Antibody contacts on a BolA family transcriptional regulator

The antibody Fv described here covered a helix of a bacterial BolA family transcriptional regulator, along with neighbouring loops and the edge of a strand. This surface mixed hydrophobic side chains, polar groups and exposed backbone. All structures and outcomes were computed, and none was measured.

Target sequence: MSLENKIIQQLQQFSPIHLRVDNESDMHAGPPNRETHFRVEMVAEAFQGLSRVGRHQLIYGLFGDDFQAGLHALSLHLYAPDEWQGHAPQSPQCAGNH

Starting design: VH: QVQLQQSGPGLVKPSGTLSLTCAVSGAPMESFYLWSWVRQSPGRGLEWIGGIFVSGVTEYSPSLKSRVTMSVDQPKNQFSLHLTSVTAADTAVYYCARAFLGFGYWGQGTLVTVSS VL: DIQLTQSPSSLSVSVGDRVTITCRASQAINNNLAWYQQKPGKAPKLLLYAASTLQSGVPSRFSGSGSGTDFTLTISSLQPEDFATYYCQHYLDSWFFGGGTKVEIK

A model of the two together, with the target as the first chain:
Amino acid sequence: MSLENKIIQQLQQFSPIHLRVDNESDMHAGPPNRETHFRVEMVAEAFQGLSRVGRHQLIYGLFGDDFQAGLHALSLHLYAPDEWQGHAPQSPQCAGNH
Amino acid sequence: QVQLQQSGPGLVKPSGTLSLTCAVSGAPMESFYLWSWVRQSPGRGLEWIGGIFVSGVTEYSPSLKSRVTMSVDQPKNQFSLHLTSVTAADTAVYYCARAFLGFGYWGQGTLVTVSS
Amino acid sequence: DIQLTQSPSSLSVSVGDRVTITCRASQAINNNLAWYQQKPGKAPKLLLYAASTLQSGVPSRFSGSGSGTDFTLTISSLQPEDFATYYCQHYLDSWFFGGGTKVEIK
């Protein structure tokens, strides 16, 4: 199973109102077909009442083994339902390792 | 092996600014680590001051939020703490720490004394 | 803010004893709880995270249990190097620490 599909499957546990997962590895130096950099855009009730750092920790904690196995970055755009307006900013085009 | 090395002055005058830097060696500062400062004093125990991800996502302890800022310098593999308007109540041992869920790596600690 | 209450504040115990320390959160935190050991003059050392996950290099005599609001750290057979102060800490929001539990030689 690809890491992209694993991320999507794991995040379904929150029953997200909106979920978009983009593989951004090609924006960074390295071989083709990498699974090292992803952008996550997600709206879920679970984020209601959590700080931005709390939301990040909740999501990052799901992927501890994957960070040890080559996942370098998850760019997270996490919203509670009352903050969502039907879109989020795209990740900036990265020149480096973020 | 990951090591966190702290630097900064150990004596600060009242109403001044406490400034500390934590240098990270042995690994890059990855996006999923929370880079934090924690302090400890006999009367207050362990107190989380705040944390920052390299993305810039930041949270500060509610009791300190008005006086604290943190920053990351990824090219230097460092992160920093600034605490303004200090009083004697800010005298403590200050630690930097890295968390993935828990704080797995800690700096050596810096005793900072606020005294005239 | 989510407060953590540790009990007891201190224990007087012998090598070989089973030690149990509790931590109670004022609101549910699921499993977002860590345990630390601290010896005098040293930084805290992470023992467990996610309530029950043992940090790499930590002896298996340390275990954690609980979810929601009530959490327990257990040392199954106390060793001489285990005399220390123990802290719980949540990382759901604001990262508050418990007040600590000092484990001292009887």

Numbering runs sequentially along each chain, without an antibody numbering scheme. Antibody residues are labelled heavy or light, and unlabelled residues belong to the target. Each design was made from, and compared with, the best so far, called the incumbent.

1. Heavy F53K/light D93N changed a CDR-H2 ring lying against V53, H56, Q57 and Y60, and a CDR-L3 carboxylate hydrogen-bonded to S51. The design was predicted to bind far worse, and no reliable pose emerged. Replacing a broad aromatic surface with a flexible, charged chain was plausibly costly, but the mutations were not tested separately.

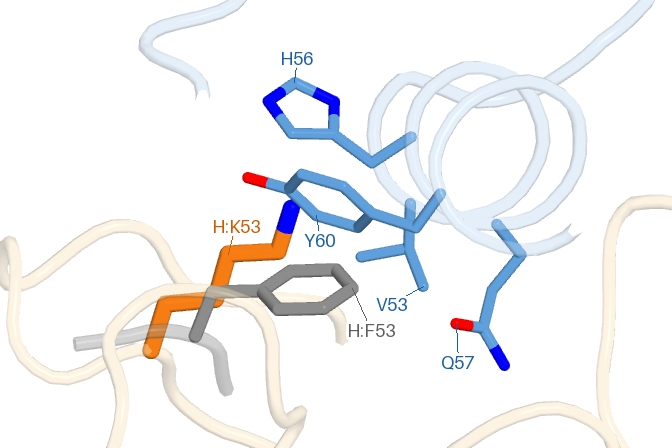
Heavy F53K is overlaid on the earlier pose beside V53, H56, Q57 and Y60, with the old side chain gray, the new one orange and target residues blue. Here and below, any dashes link polar atoms that lie close in one sampled model; the discussion ignores those that don't recur across predictions.

2. In heavy L34F/F100I, the original CDR-H1 leucine touched V53, while the CDR-H3 phenylalanine rested on Y60, G61, G64 and F67. The pair ranked worse and could not be placed with confidence. Crowding at V53 or a poor fit of branched isoleucine against the helix could have been responsible.

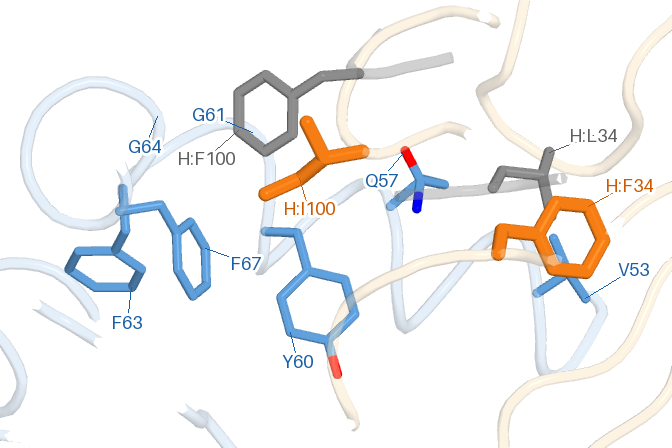
Heavy L34F/F100I is shown with V53, Y60, G61, G64 and F67.

3. Heavy F100M altered only the ring covering Y60, G61, G64 and F67. It was predicted to be neutral and was not kept. Methionine retained the F67 contact, and its backbone formed a hydrogen bond to Q57, which may have offset the reduced packing.

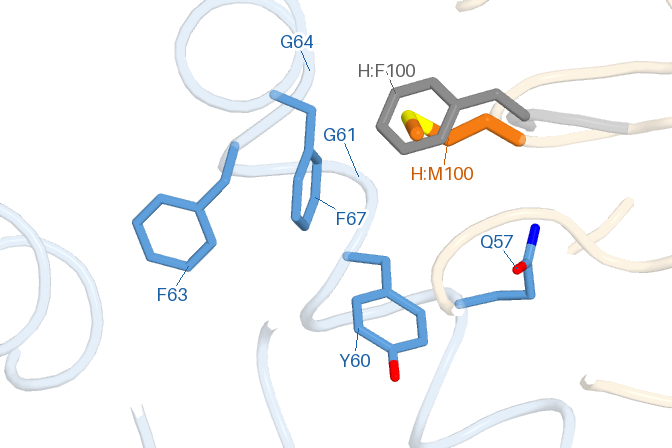
Heavy F100M appears among Q57, Y60, G61, G64 and F67.

4. Heavy F32H replaced a CDR-H1 ring that packed against Y60 and F67. This design ranked better and became the incumbent. Histidine touched the same aromatic residues, so the contacts did not explain the gain. A smaller, more polar ring may have suited a partly exposed position.

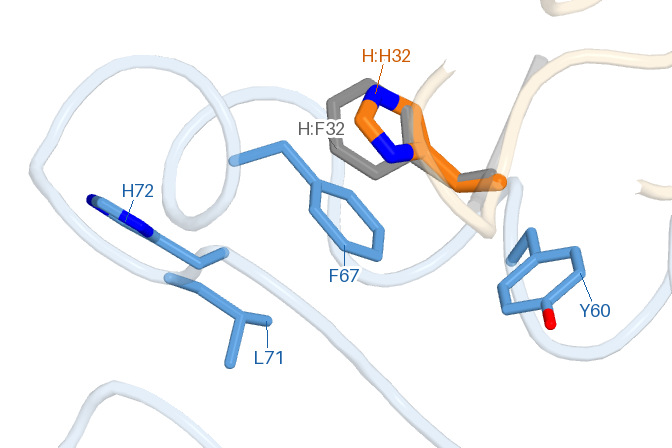
Heavy F32H is shown beside Y60 and F67.

5. Heavy F53I/L101A removed the ring spanning V53, H56, Q57 and Y60 and shortened a CDR-H3 leucine that only grazed Q57 and G61. Predicted binding was far worse, with no dependable pose. The phenylalanine had made much broader contact, so its loss was the likelier cause, although this remained an inference.

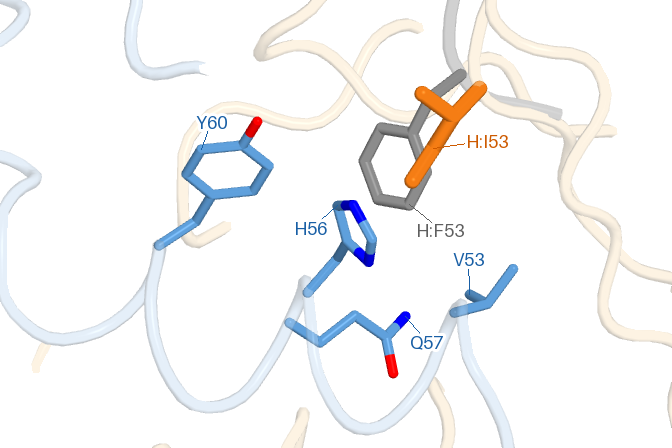
Heavy F53I is drawn with V53, H56, Q57 and Y60.

6. Heavy S31T/light L92I involved a CDR-H1 serine that touched A73 and hydrogen-bonded to Y60 and the L74 backbone, and a CDR-L3 leucine that brushed L50 and G54. The ranking hardly moved, and the incumbent stayed. Threonine preserved the A73 and L74 contacts, and isoleucine packed against L50. However, the Y60 bond disappeared, as did one from light D93 to the S51 backbone, so gains and losses may have cancelled.

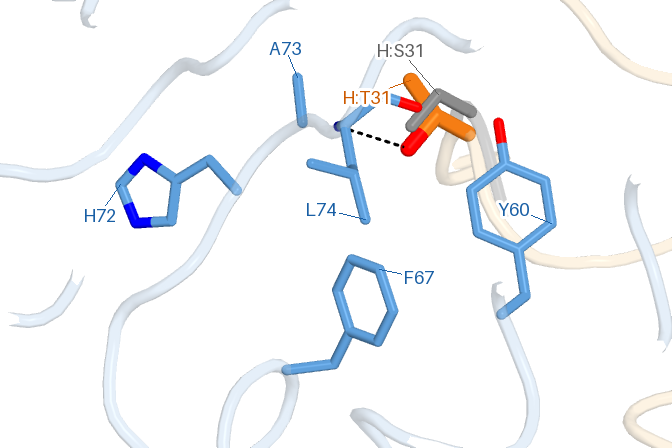
Heavy S31T is shown near Y60, A73 and L74.

7. Heavy S31D/G51L changed that same serine beside Y60, A73 and L74, together with a CDR-H2 glycine in marginal contact with V53. The combination was predicted to be deleterious. Leucine reached V53, but the pose shifted and aspartate found no stable partner. CDR-H3 gained contacts with Q57 and Y60, while heavy F53 lost both and heavy V57 lost H56. The added bulk may have pushed CDR-H2 out of position.

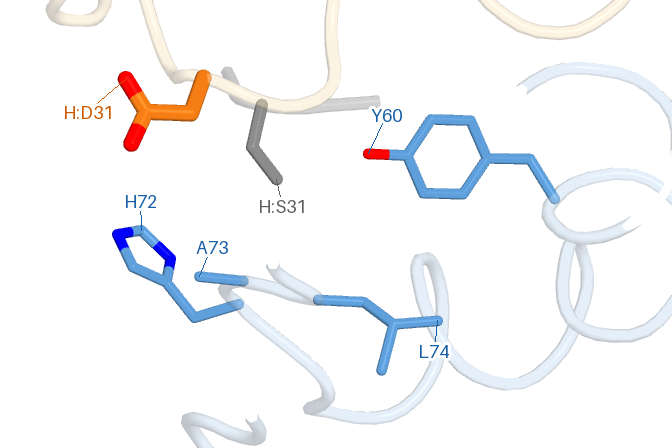
Heavy S31D is drawn with Y60, H72, A73 and L74.

8. Heavy S31D was then made alone, again replacing the serine that contacted Y60, A73 and L74. It was predicted to be neutral and was not retained. Aspartate kept only the A73 contact, while heavy E59 gained a hydrogen bond to S51 and light D93 lost its bond to that residue's backbone. The comparison implicated heavy G51L in the preceding decline.

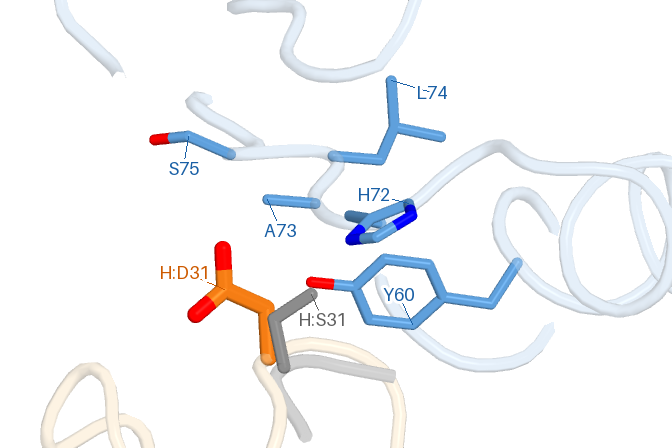
Heavy S31D appears beside Y60, A73, L74 and S75.

9. Heavy F53P/F100Y altered two rings, the first against V53, H56, Q57 and Y60, the second against Y60, G64 and F67. The design ranked far worse and yielded no trustworthy pose. Proline would remove aromatic packing and constrain the CDR-H2 backbone, though a penalty from the tyrosine hydroxyl could not be excluded.

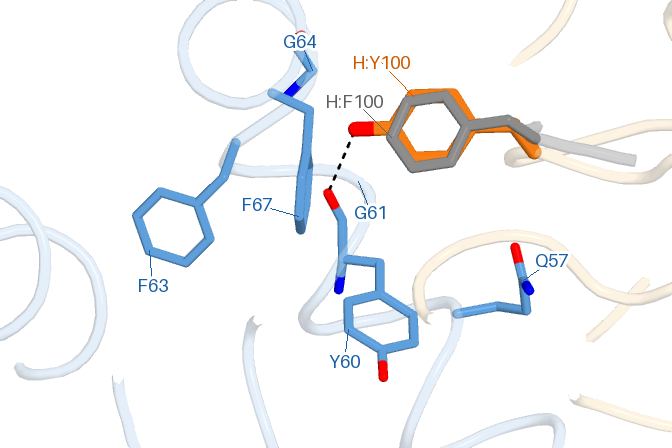
Heavy F100Y is shown with Y60, G61, G64 and F67.

10. Heavy S55D placed a negative charge at a CDR-H2 position that had no persistent target contact. It was predicted to bind worse. Aspartate formed a salt bridge with R52, but the pose shifted: heavy F53 moved from Q57 and Y60 toward R52, and heavy V57 left H56. New contacts from heavy L101 to Y60 and light Y91 to Q57 accompanied the shift. In this background, the ion pair apparently did not repay the disturbed packing.

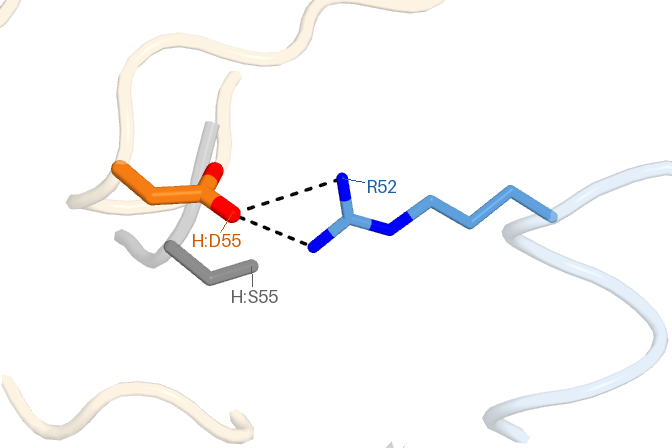
Heavy S55D is drawn with R52.

11. Heavy E59K/light Y91R replaced a CDR-H2 glutamate lying against S51 and V53 and a CDR-L3 tyrosine that skimmed Q57. The pair was predicted to be strongly deleterious, and its pose was uncertain. Both mutations added positive charge, perhaps unfavorably near R52, but their individual effects were unresolved.

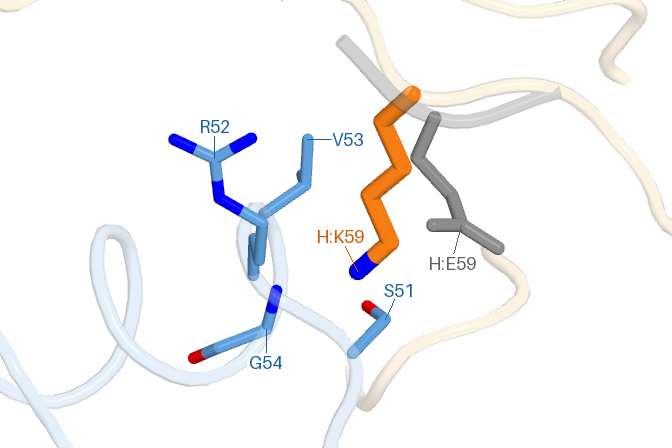
Heavy E59K is overlaid on the earlier pose near S51, R52, V53 and G54.

12. Heavy L101K exchanged the leucine that lightly touched Q57 and G61. It ranked better and became the incumbent. Lysine packed against G61 and hydrogen-bonded to its backbone, while light W95 and the backbone of light Y91 gained hydrogen bonds to Q57. Glycine leaves the helix backbone accessible, which probably suited a long side chain ending in a hydrogen-bond donor.

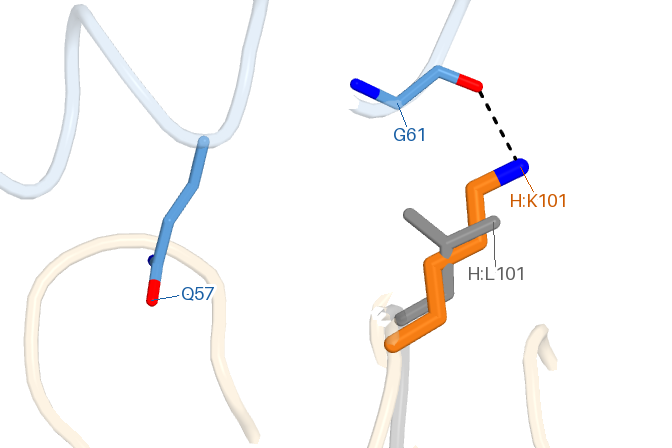
Heavy L101K is shown with Q57 and G61.

13. Heavy E59G removed a side chain that, in the new incumbent, packed against V53. The design was predicted to bind far worse and had no reliable pose. Lost packing, lost charge or greater backbone flexibility could each have contributed.

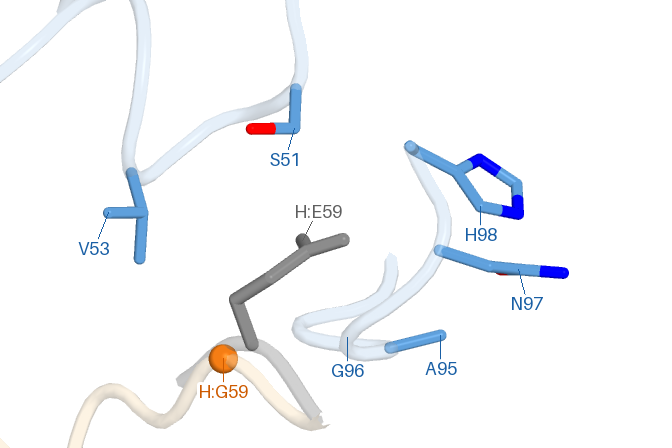
Heavy E59G is overlaid on the earlier pose with S51, V53 and the target's C-terminal residues.

14. Heavy E59A trimmed the same glutamate beside V53 to a methyl group. It too ranked far worse, without a credible pose. Because alanine lacks glycine's flexibility, the shared decline suggested that glutamate's length or carboxylate mattered.

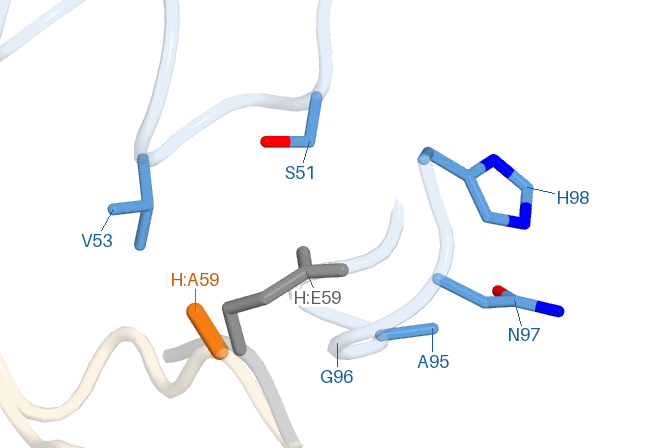
Heavy E59A is overlaid on the earlier pose with S51, V53 and the target's C-terminal residues.

15. Heavy S31D/T58S changed the serine now touching A73 and bonding to the L74 backbone, plus a CDR-H2 threonine at the fringe of V53. The pair was predicted to be beneficial and became the incumbent. Both new residues reproduced the old contacts, leaving the gain unexplained. Heavy S31D had been neutral before heavy L101K was present, so either heavy T58S or the changed background may have mattered.

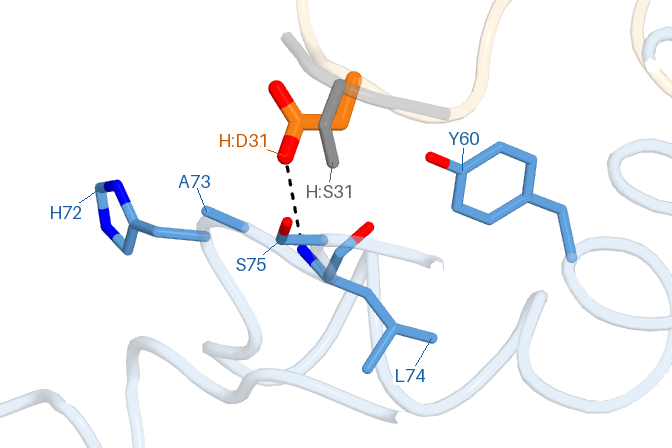
Heavy S31D is drawn beside Y60, A73, L74 and S75.

16. Heavy S55D/light S94L replaced serines in CDR-H2 and CDR-L3, neither of which steadily touched the target. The design ranked better and took over as incumbent. This time aspartate hydrogen-bonded to H56, and leucine just reached S51. Heavy D31 also gained packing against Y60, and the light D93 backbone bonded to Q57. Light S94L or the mutations retained since design 10 may have let aspartate fit without displacing CDR-H2, so neither new residue could take sole credit.

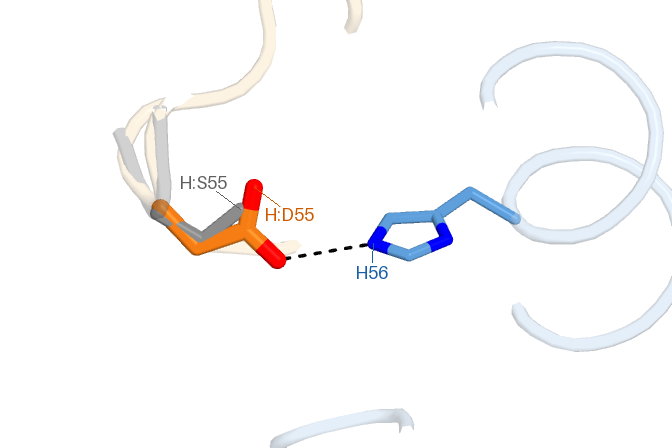
Heavy S55D is shown with H56.

17. Heavy L34Y/V57D changed the leucine against V53 and a CDR-H2 valine resting on R52, V53 and H56. It was predicted to bind far worse. Tyrosine still touched V53, and aspartate gained a salt bridge to R52 and a hydrogen bond to H56, but lost V53. Heavy D31 also left Y60, and light Y91 and light D93 lost their bonds to Q57. Burying a charge or crowding V53 may have outweighed the new polar contacts.

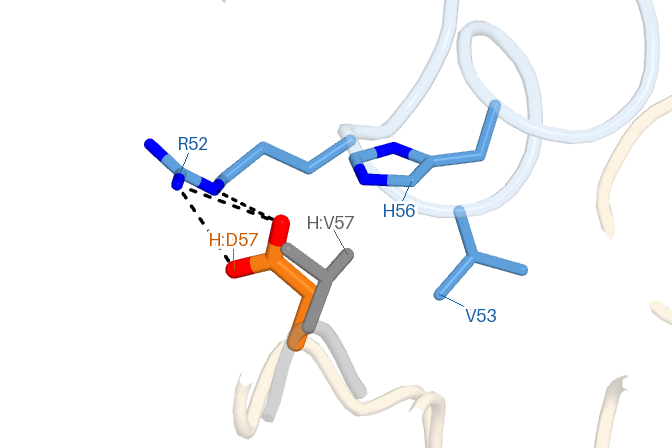
Heavy V57D appears with R52, V53 and H56.

Design 16 was the overall best, carrying heavy S31D/F32H/S55D/T58S/L101K and light S94L. It ranked far better than the start, and its interface was predicted with confidence.

Final design: VH: QVQLQQSGPGLVKPSGTLSLTCAVSGAPMEDHYLWSWVRQSPGRGLEWIGGIFVDGVSEYSPSLKSRVTMSVDQPKNQFSLHLTSVTAADTAVYYCARAFKGFGYWGQGTLVTVSS VL: DIQLTQSPSSLSVSVGDRVTITCRASQAINNNLAWYQQKPGKAPKLLLYAASTLQSGVPSRFSGSGSGTDFTLTISSLQPEDFATYYCQHYLDLWFFGGGTKVEIK

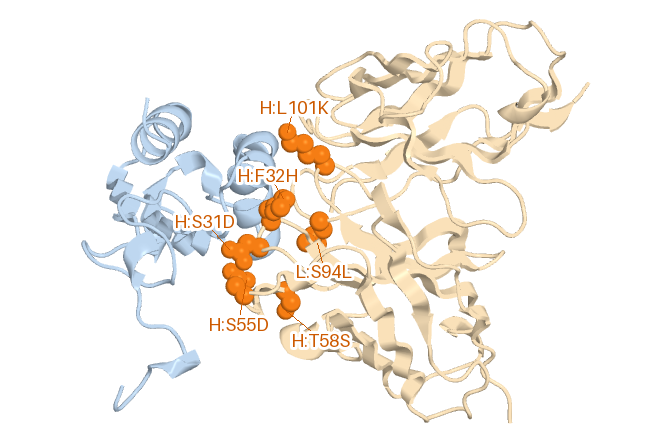
The final complex is shown with the target pale blue, the antibody pale orange and side chains that differ from the start as orange spheres.

On this target, the predictions favored close packing along the helix from R52 to F67. Around V53, they favored phenylalanine at heavy 53, modest hydrophobic side chains at heavy 34 and 57, glycine at heavy 51 and, most clearly, glutamate at heavy 59. Near Y60 and F67, histidine was preferred at heavy 32, while heavy 100 accepted phenylalanine or methionine.

Polar contacts completed the modelled interface: lysine at heavy 101 reached the G61 backbone, a small polar residue at heavy 31 met the L74 backbone, and light Y91, D93 and W95 engaged Q57, with light D93 also holding S51. Aspartate at heavy 55 was favored only in the later setting, where it met H56. The predictions argued against shortening heavy E59 and, with less certainty because those mutations came in pairs, against replacing heavy F53 or enlarging heavy L34. They also disfavored gaining a salt bridge to R52 at the expense of packing along the helix.